Engineer: The target is the molybdopterin synthase sulfur carrier subunit from a Planctomycetota bacterium: MKVKIRYCGQLKQAAGCPVEEVEPDSGLSAQELIASVAASHGEPLSGYLLDASGGLRATVLAFVNEEQVDWETAKPLGDGDELVFMSAIAGG

The starting design is an 89-residue minibinder: SEEEEEEEDEENEKIGRILMDEAEDKAIRLLFKLRKKKKTKKTKKLWKKIRKILRQLMDWEDIGDFKNRKVIRKLYGIIGELSELAKQV

The two are predicted to dock like this:
Amino acid sequence: MKVKIRYCGQLKQAAGCPVEEVEPDSGLSAQELIASVAASHGEPLSGYLLDASGGLRATVLAFVNEEQVDWETAKPLGDGDELVFMSAIAGG
Amino acid sequence: SEEEEEEEDEENEKIGRILMDEAEDKAIRLLFKLRKKKKTKKTKKLWKKIRKILRQLMDWEDIGDFKNRKVIRKLYGIIGELSELAKQV
Repeated sequence: MKVKIRYCGQLKQAAGCPVEEVEPDSGLSAQELIASVAASHGEPLSGYLLDASGGLRATVLAFVNEEQVDWETAKPLGDGDELVFMSAIAGG
Repeated sequence: SEEEEEEEDEENEKIGRILMDEAEDKAIRLLFKLRKKKKTKKTKKLWKKIRKILRQLMDWEDIGDFKNRKVIRKLYGIIGELSELAKQV
């Protein structure tokens, strides 16, 4: 399964790229995917995306195929899905 | 001269990148403000409009031609549009 991840705002610099493609296992949720991506990148991206409990930080908006994701409801990802993460964290 | 044009392109690329980052930051901050607002027809319309702007910025990010004067001109326009939309949020 191929999924595109796009980083907007301060997340671009933290990720080192504006966009990347990943190949997660079929049926993986958005939450499971971002946990894996955060672990793979390490700091500073992981700290900008996730809070200490492993949930998405309040300073981050997430979208799947242009629809805002409610992080409390897990949805399986599909082939060709695009995740977009946006951060309003003050630059600096 | 070729050296002068190369320096101008480098300066335009810098300007375009700064404007892109400014436009993106303004748009994202407006989305966070709208998220805190009561969902009405007006706020939903503003949300969709700002998301459309962000999609345009993402498309330009993929192209990467920020020295292009047409893109720079449109970025100035987008920043102005976002400033006007901020008055409605």

Where do they meet?

Analyst: The binder's first two helices cover a largely nonpolar patch of target strand residues, C8, L61, F63 and M86, and the tail around A88. The target's charged R6, K12 and E66 line the rim. Every structure and binding effect here, however plausible, is computed rather than measured.

Engineer: The starting design is our reference. How is recognition affected by F to L at position 32, D to N at 65, K to D at 74 and G to A at 80?

Analyst: Predicted recognition is essentially the same, so the reference stays. The smaller L32 keeps target T59 and L61 but gives up V60, S87 and A88, while binder D25, I28 and R29 gain tail contacts that may compensate. The other three positions lie off the interface.

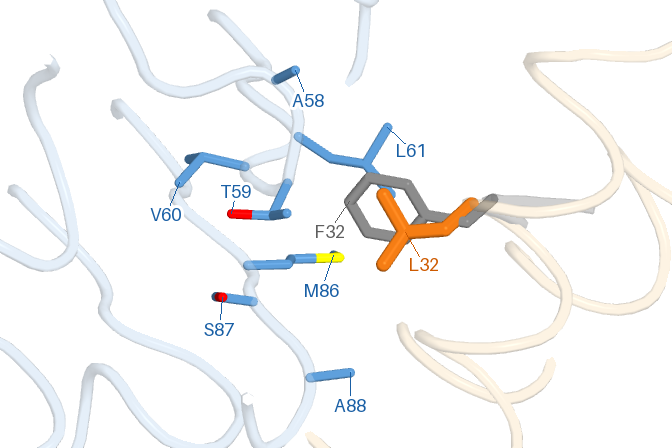
F to L at position 32 near target T59, L61 and A88, with the old side chain gray, the new one orange and target residues blue. Throughout, dashed lines are the polar contacts of just the one model drawn; the text goes by what most predictions agree on, which may be fewer bonds.

Engineer: Does L to F at position 54, R to A at 55, E to D at 61 and D to L at 62 give tighter binding?

Analyst: No, predicted binding is far weaker, with no reliable placement of the binder. The reference's R55, E61 and D62 form salt bridges with target E66 and E82, K12 and R6, respectively. Removing or shortening all three, while enlarging the residue against target M86, may be too much.

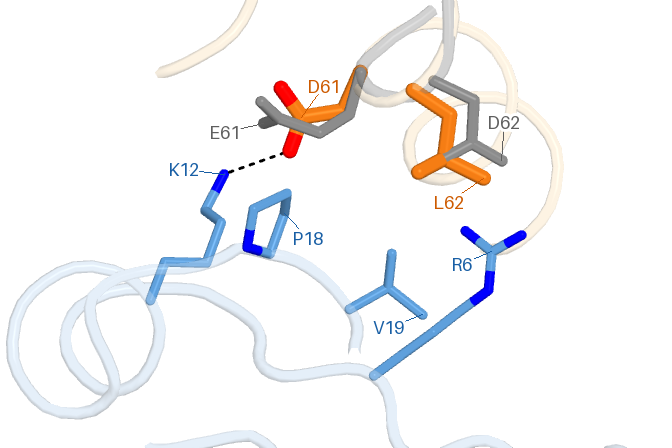
E to D at position 61 and D to L at 62, beside target R6, K12 and P18.

Engineer: Explain the effect of R to P at position 17, I to V at 28, F to Y at 32 and R to K at 35.

Analyst: They erode predicted binding. The shorter V28 misses target C8, and K35 loses the hydrogen bond to target A58's backbone, though Y32 adds one to T59's. Proline may also strain the first helix.

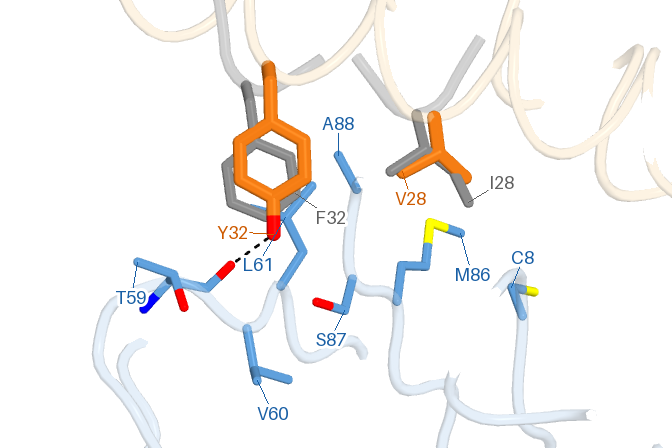
F to Y at position 32 and I to V at 28, among target C8, T59, L61 and M86.

Engineer: Are R to Y at position 17, R to V at 29, R to N at 55 and D to Y at 62 likely to be harmful?

Analyst: Yes, the prediction is much worse. Binder N55 trades two salt bridges for a hydrogen bond to target E66, and Y62 only grazes target R6, whose positive charge aspartate used to pair with. Binder Y17 and V29 make no lasting contact.

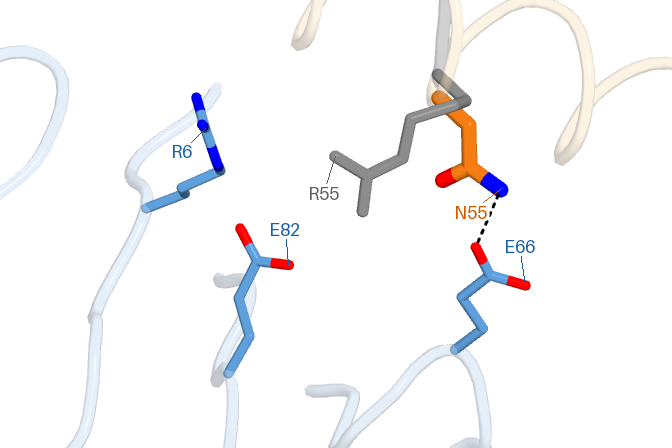
R to N at position 55, with target R6, E66 and E82.

Engineer: Do M to L at position 20, E to L at 24, F to L at 32 and R to L at 51 reduce the binder's hold?

Analyst: Yes, the modelled hold drops sharply. Binder E24 packs on target C8, hydrogen-bonds to G9's backbone and pairs with K12; leucine merely brushes C8. Binder L51 keeps target F63 but loses E66. Since L32 is tolerated in round one, losing these polar links is a likelier cause.

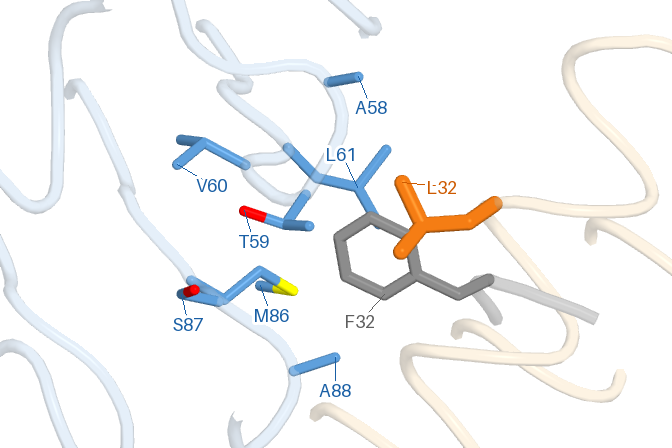
F to L at position 32, facing target T59, V60 and L61.

Engineer: What happens to recognition with I to T at position 28, R to E at 29, R to E at 55 and M to L at 58?

Analyst: Predicted recognition suffers greatly. Binder T28 loses target C8 and A88, and L58 also leaves C8, packing on R6 and V84. Binder E55 puts negative charge beside target E66. Thinner packing and repulsion plausibly add up.

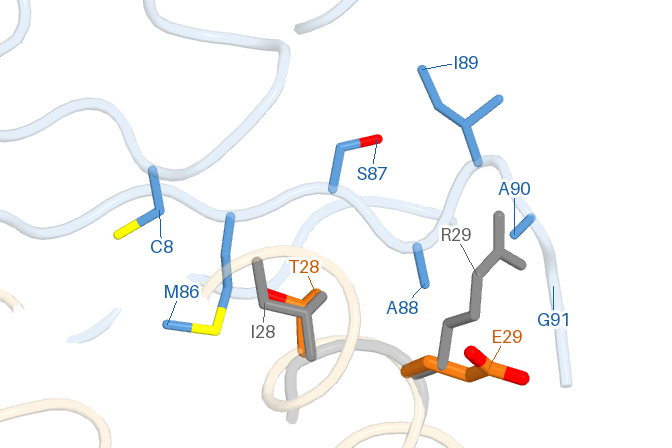
I to T at position 28 and R to E at 29, near target C8, M86 and A88.

Engineer: Is binding tighter with E to K at position 24, F to L at 32, R to A at 51 and R to K at 55?

Analyst: No, it is predicted to be far weaker, and no dependable pose emerges. Binder K24 would face target K12 with like charge, and A51 is probably too short to cover target F63.

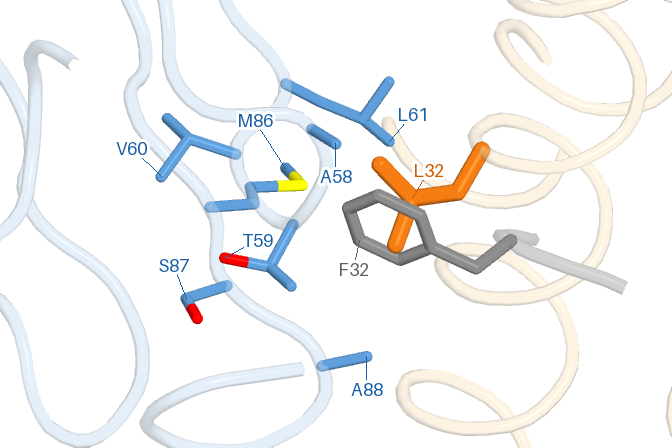
F to L at position 32, with target T59, L61 and S87.

Engineer: Briefly, how do E to K at position 24, I to V at 28, L to Q at 31 and R to F at 35 change binding?

Analyst: They severely erode predicted binding, leaving the pose uncertain. The charge reversal near target K12 recurs, and polar Q31 replaces a leucine that covers target L61. Either could contribute.

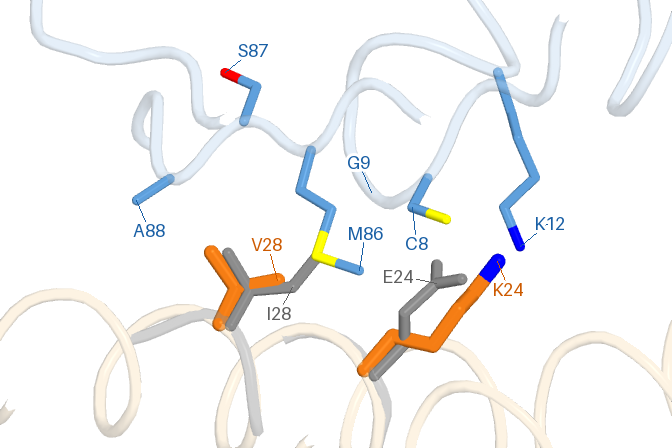
I to V at position 28 and E to K at 24, laid onto the reference pose near target C8, G9 and K12.

Engineer: Is harm likely from R to S at position 17, E to W at 24, R to H at 51 and M to D at 58?

Analyst: Yes, substantial harm is predicted, and the binder shifts. Its W24 only packs on target C8, while D58 takes over the bonds to target G9 and K12. Binder I28 loses C8, so recovering those bonds from another position apparently disturbs the fit.

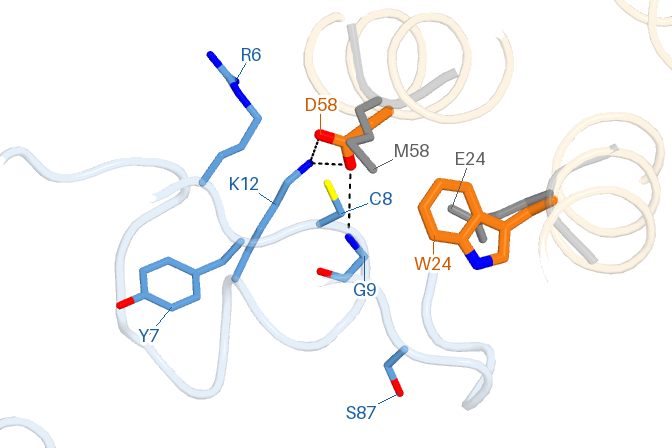
M to D at position 58 and E to W at 24 near target C8, G9 and K12, with the old binder laid onto the new pose.

Engineer: Is the hold reduced by E to F at position 24, R to N at 35, L to T at 54 and R to Y at 55?

Analyst: Yes, the expected hold is much weaker, with no trustworthy pose. Phenylalanine cannot supply glutamate's bonds to target G9 and K12, and T54 offers less nonpolar surface for target M86.

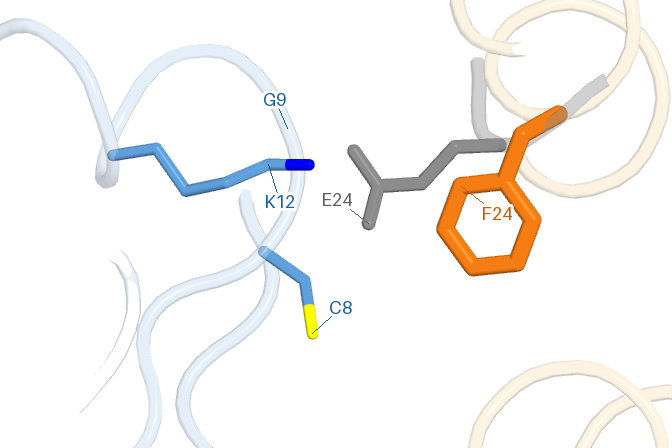
E to F at position 24, laid onto the reference pose beside target C8, G9 and K12.

Engineer: How does recognition respond to D to N at position 25, F to L at 32, K to L at 38 and R to M at 51?

Analyst: Predicted recognition improves, and this becomes the reference. Binder M51 gives up arginine's bonds to target E66 but packs on it and on F63, a ring that suits a flexible nonpolar chain. Along the target's tail, binder N25 makes light contact, I28 gains S87, and R29 hydrogen-bonds to I89's backbone. L32 packs as in round one and L38 makes no steady contact. No single replacement can take the credit.

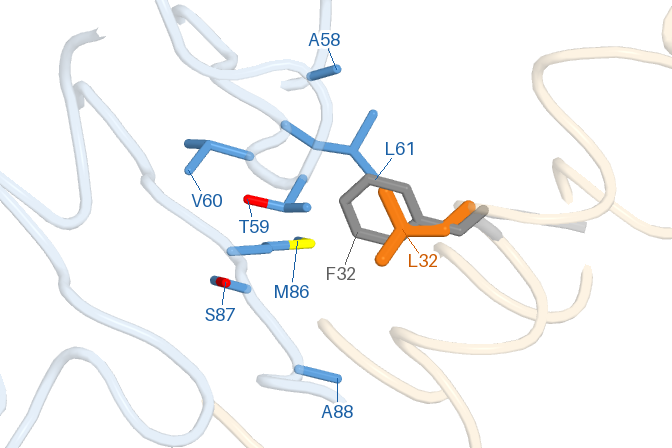
F to L at position 32, near target T59, L61 and A88.

Engineer: Do N to G at position 25, R to Q at 29, L to N at 54 and D to N at 62 bind more tightly than this reference?

Analyst: No, less tightly in the prediction. Binder G25 loses touch with the tail, and Q29 bonds to target G92's backbone instead of I89's. Binder N54 sets a polar group against target M86, and N62 reduces the salt bridge with target R6 to a hydrogen bond.

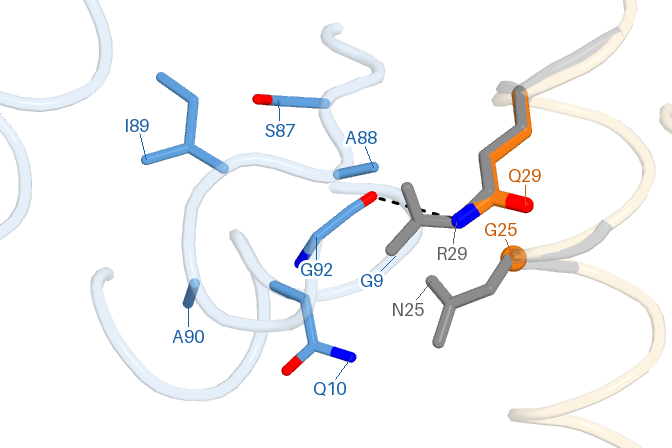
R to Q at position 29 and N to G at 25, near target A88, I89 and G92.

Engineer: Explain what E to D at position 6, R to D at 35, Q to M at 56 and D to K at 59 do to binding.

Analyst: They boost predicted binding, and all four enter the reference. Only D35 touches the target, keeping L61 and swapping a hydrogen bond to A58's backbone for one to Q68. Binder N25 now packs on target A88 and bonds to I89's backbone. Binder R55 loses its salt bridges but also its unfavorable closeness to target R6. The other three replacements may contribute indirectly.

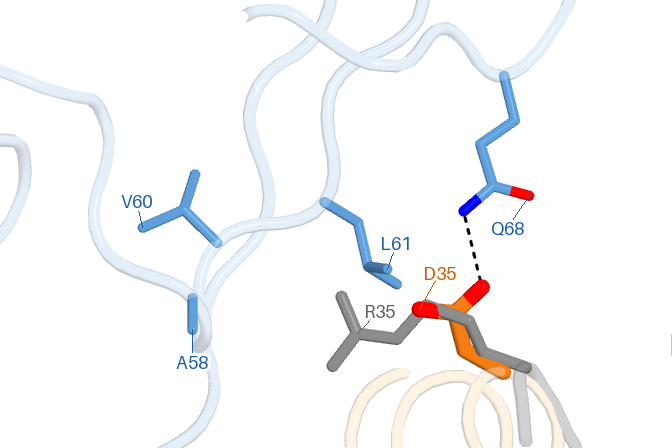
R to D at position 35, with target A58, V60, L61 and Q68.

Engineer: Are E to L at position 24, R to L at 29, L to F at 31 and L to Y at 32 likely to hurt?

Analyst: Yes, the computed result is far worse, and the pose moves. Binder Y32 gains hydrogen bonds to the target backbone and F31 reaches target Q68. But L24 loses target G9 and K12, and both L29 and N25 lose I89. The added bulk apparently cannot replace those anchors.

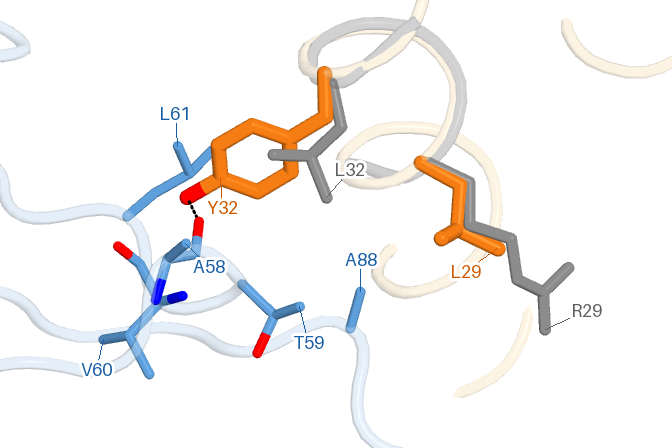
L to Y at position 32 and R to L at 29 near target T59, L61 and A88, with the old binder laid onto the new pose.

Engineer: Do I to R at position 28, R to H at 29, L to F at 31 and M to E at 58 loosen the hold?

Analyst: Yes, greatly in the prediction, which finds no convincing pose. Binder I28 and M58 both cover target C8, so the replacements would push charges into a nonpolar contact, which is probably costly.

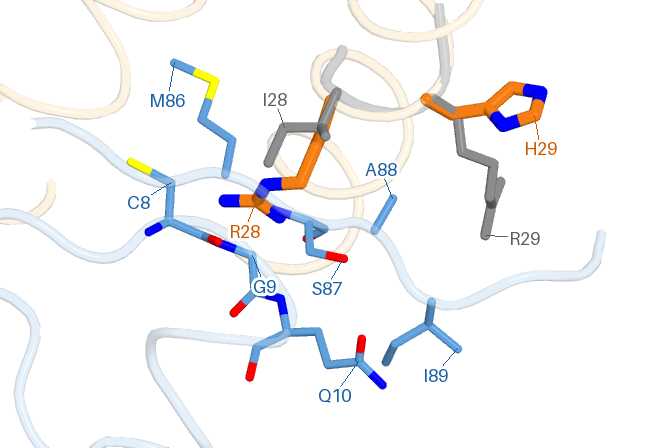
I to R at position 28 and R to H at 29, laid onto the reference pose near target C8, M86 and I89.

Engineer: What about recognition with M to D at position 20, R to H at 29, L to A at 31 and L to E at 32?

Analyst: Predicted recognition suffers badly, and placement is unreliable. Both binder leucines pack on target L61; shrinking one and charging the other presumably undoes that cover.

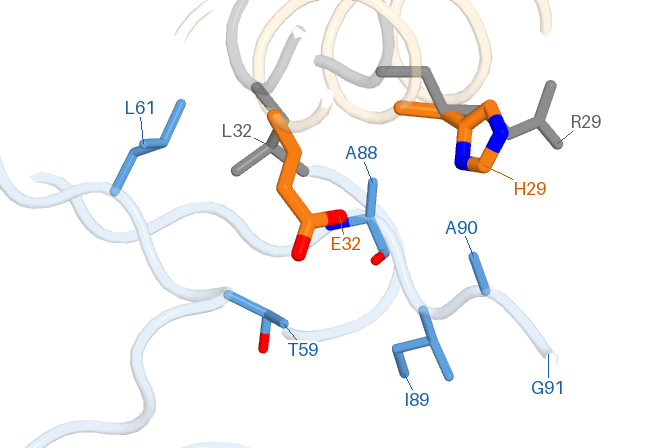
L to E at position 32 and R to H at 29, near target T59, L61 and I89.

Engineer: Is binding tighter with D to H at position 21, I to T at 28, W to H at 47 and D to F at 62?

Analyst: No, it is expected to be far weaker, with the pose unresolved. The replacements remove the acids pairing with target K12 and R6 from positions 21 and 62, and shrink the side chains against target M86 and F63. Their effects cannot be separated.

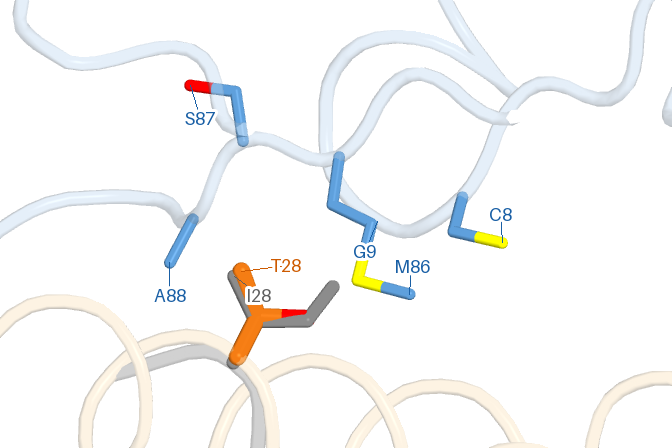
I to T at position 28, laid onto the reference pose near target C8, M86 and A88.

Engineer: Which design comes out best?

Analyst: The one combining rounds eleven and thirteen, predicted to bind far better than the start through a confidently modelled interface: SEEEEDEEDEENEKIGRILMDEAENKAIRLLLKLDKKLKTKKTKKLWKKIMKILRMLMKWEDIGDFKNRKVIRKLYGIIGELSELAKQV

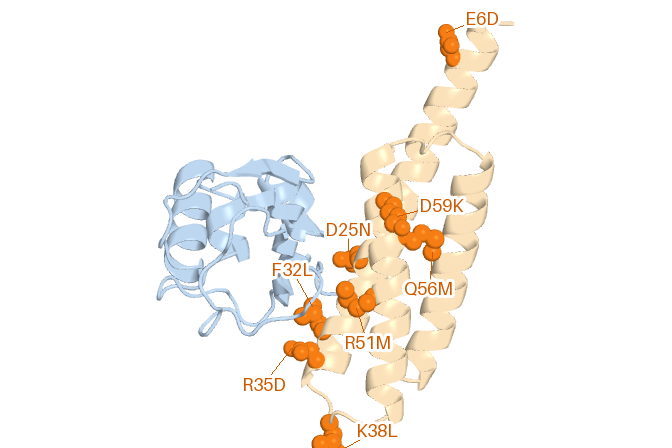
The final complex, with the target pale blue, the binder pale orange and side chains differing from the start as orange spheres.

Engineer: What does this target want from a binder?

Analyst: The predictions favor a nonpolar center: binder I28, L54 and M58 over target C8 and M86, L31 and L32 on target L61, and W47 and M51 on target F63. They favor acids around it, with binder D21, E24 and E61 pairing with target K12, and D62 with R6. E24 also bonds to target G9's backbone, and every variant replacing it fares far worse. Binder N25 and R29 supply hydrogen bonds to target I89's backbone, and D35 one to Q68, while salt bridges to target E66 appear dispensable.

Because replacements come in groups, individual roles remain inferences. Still, the predictions argue against removing the acids facing target K12 and R6, shrinking binder I28, or putting polar or charged side chains in the nonpolar center.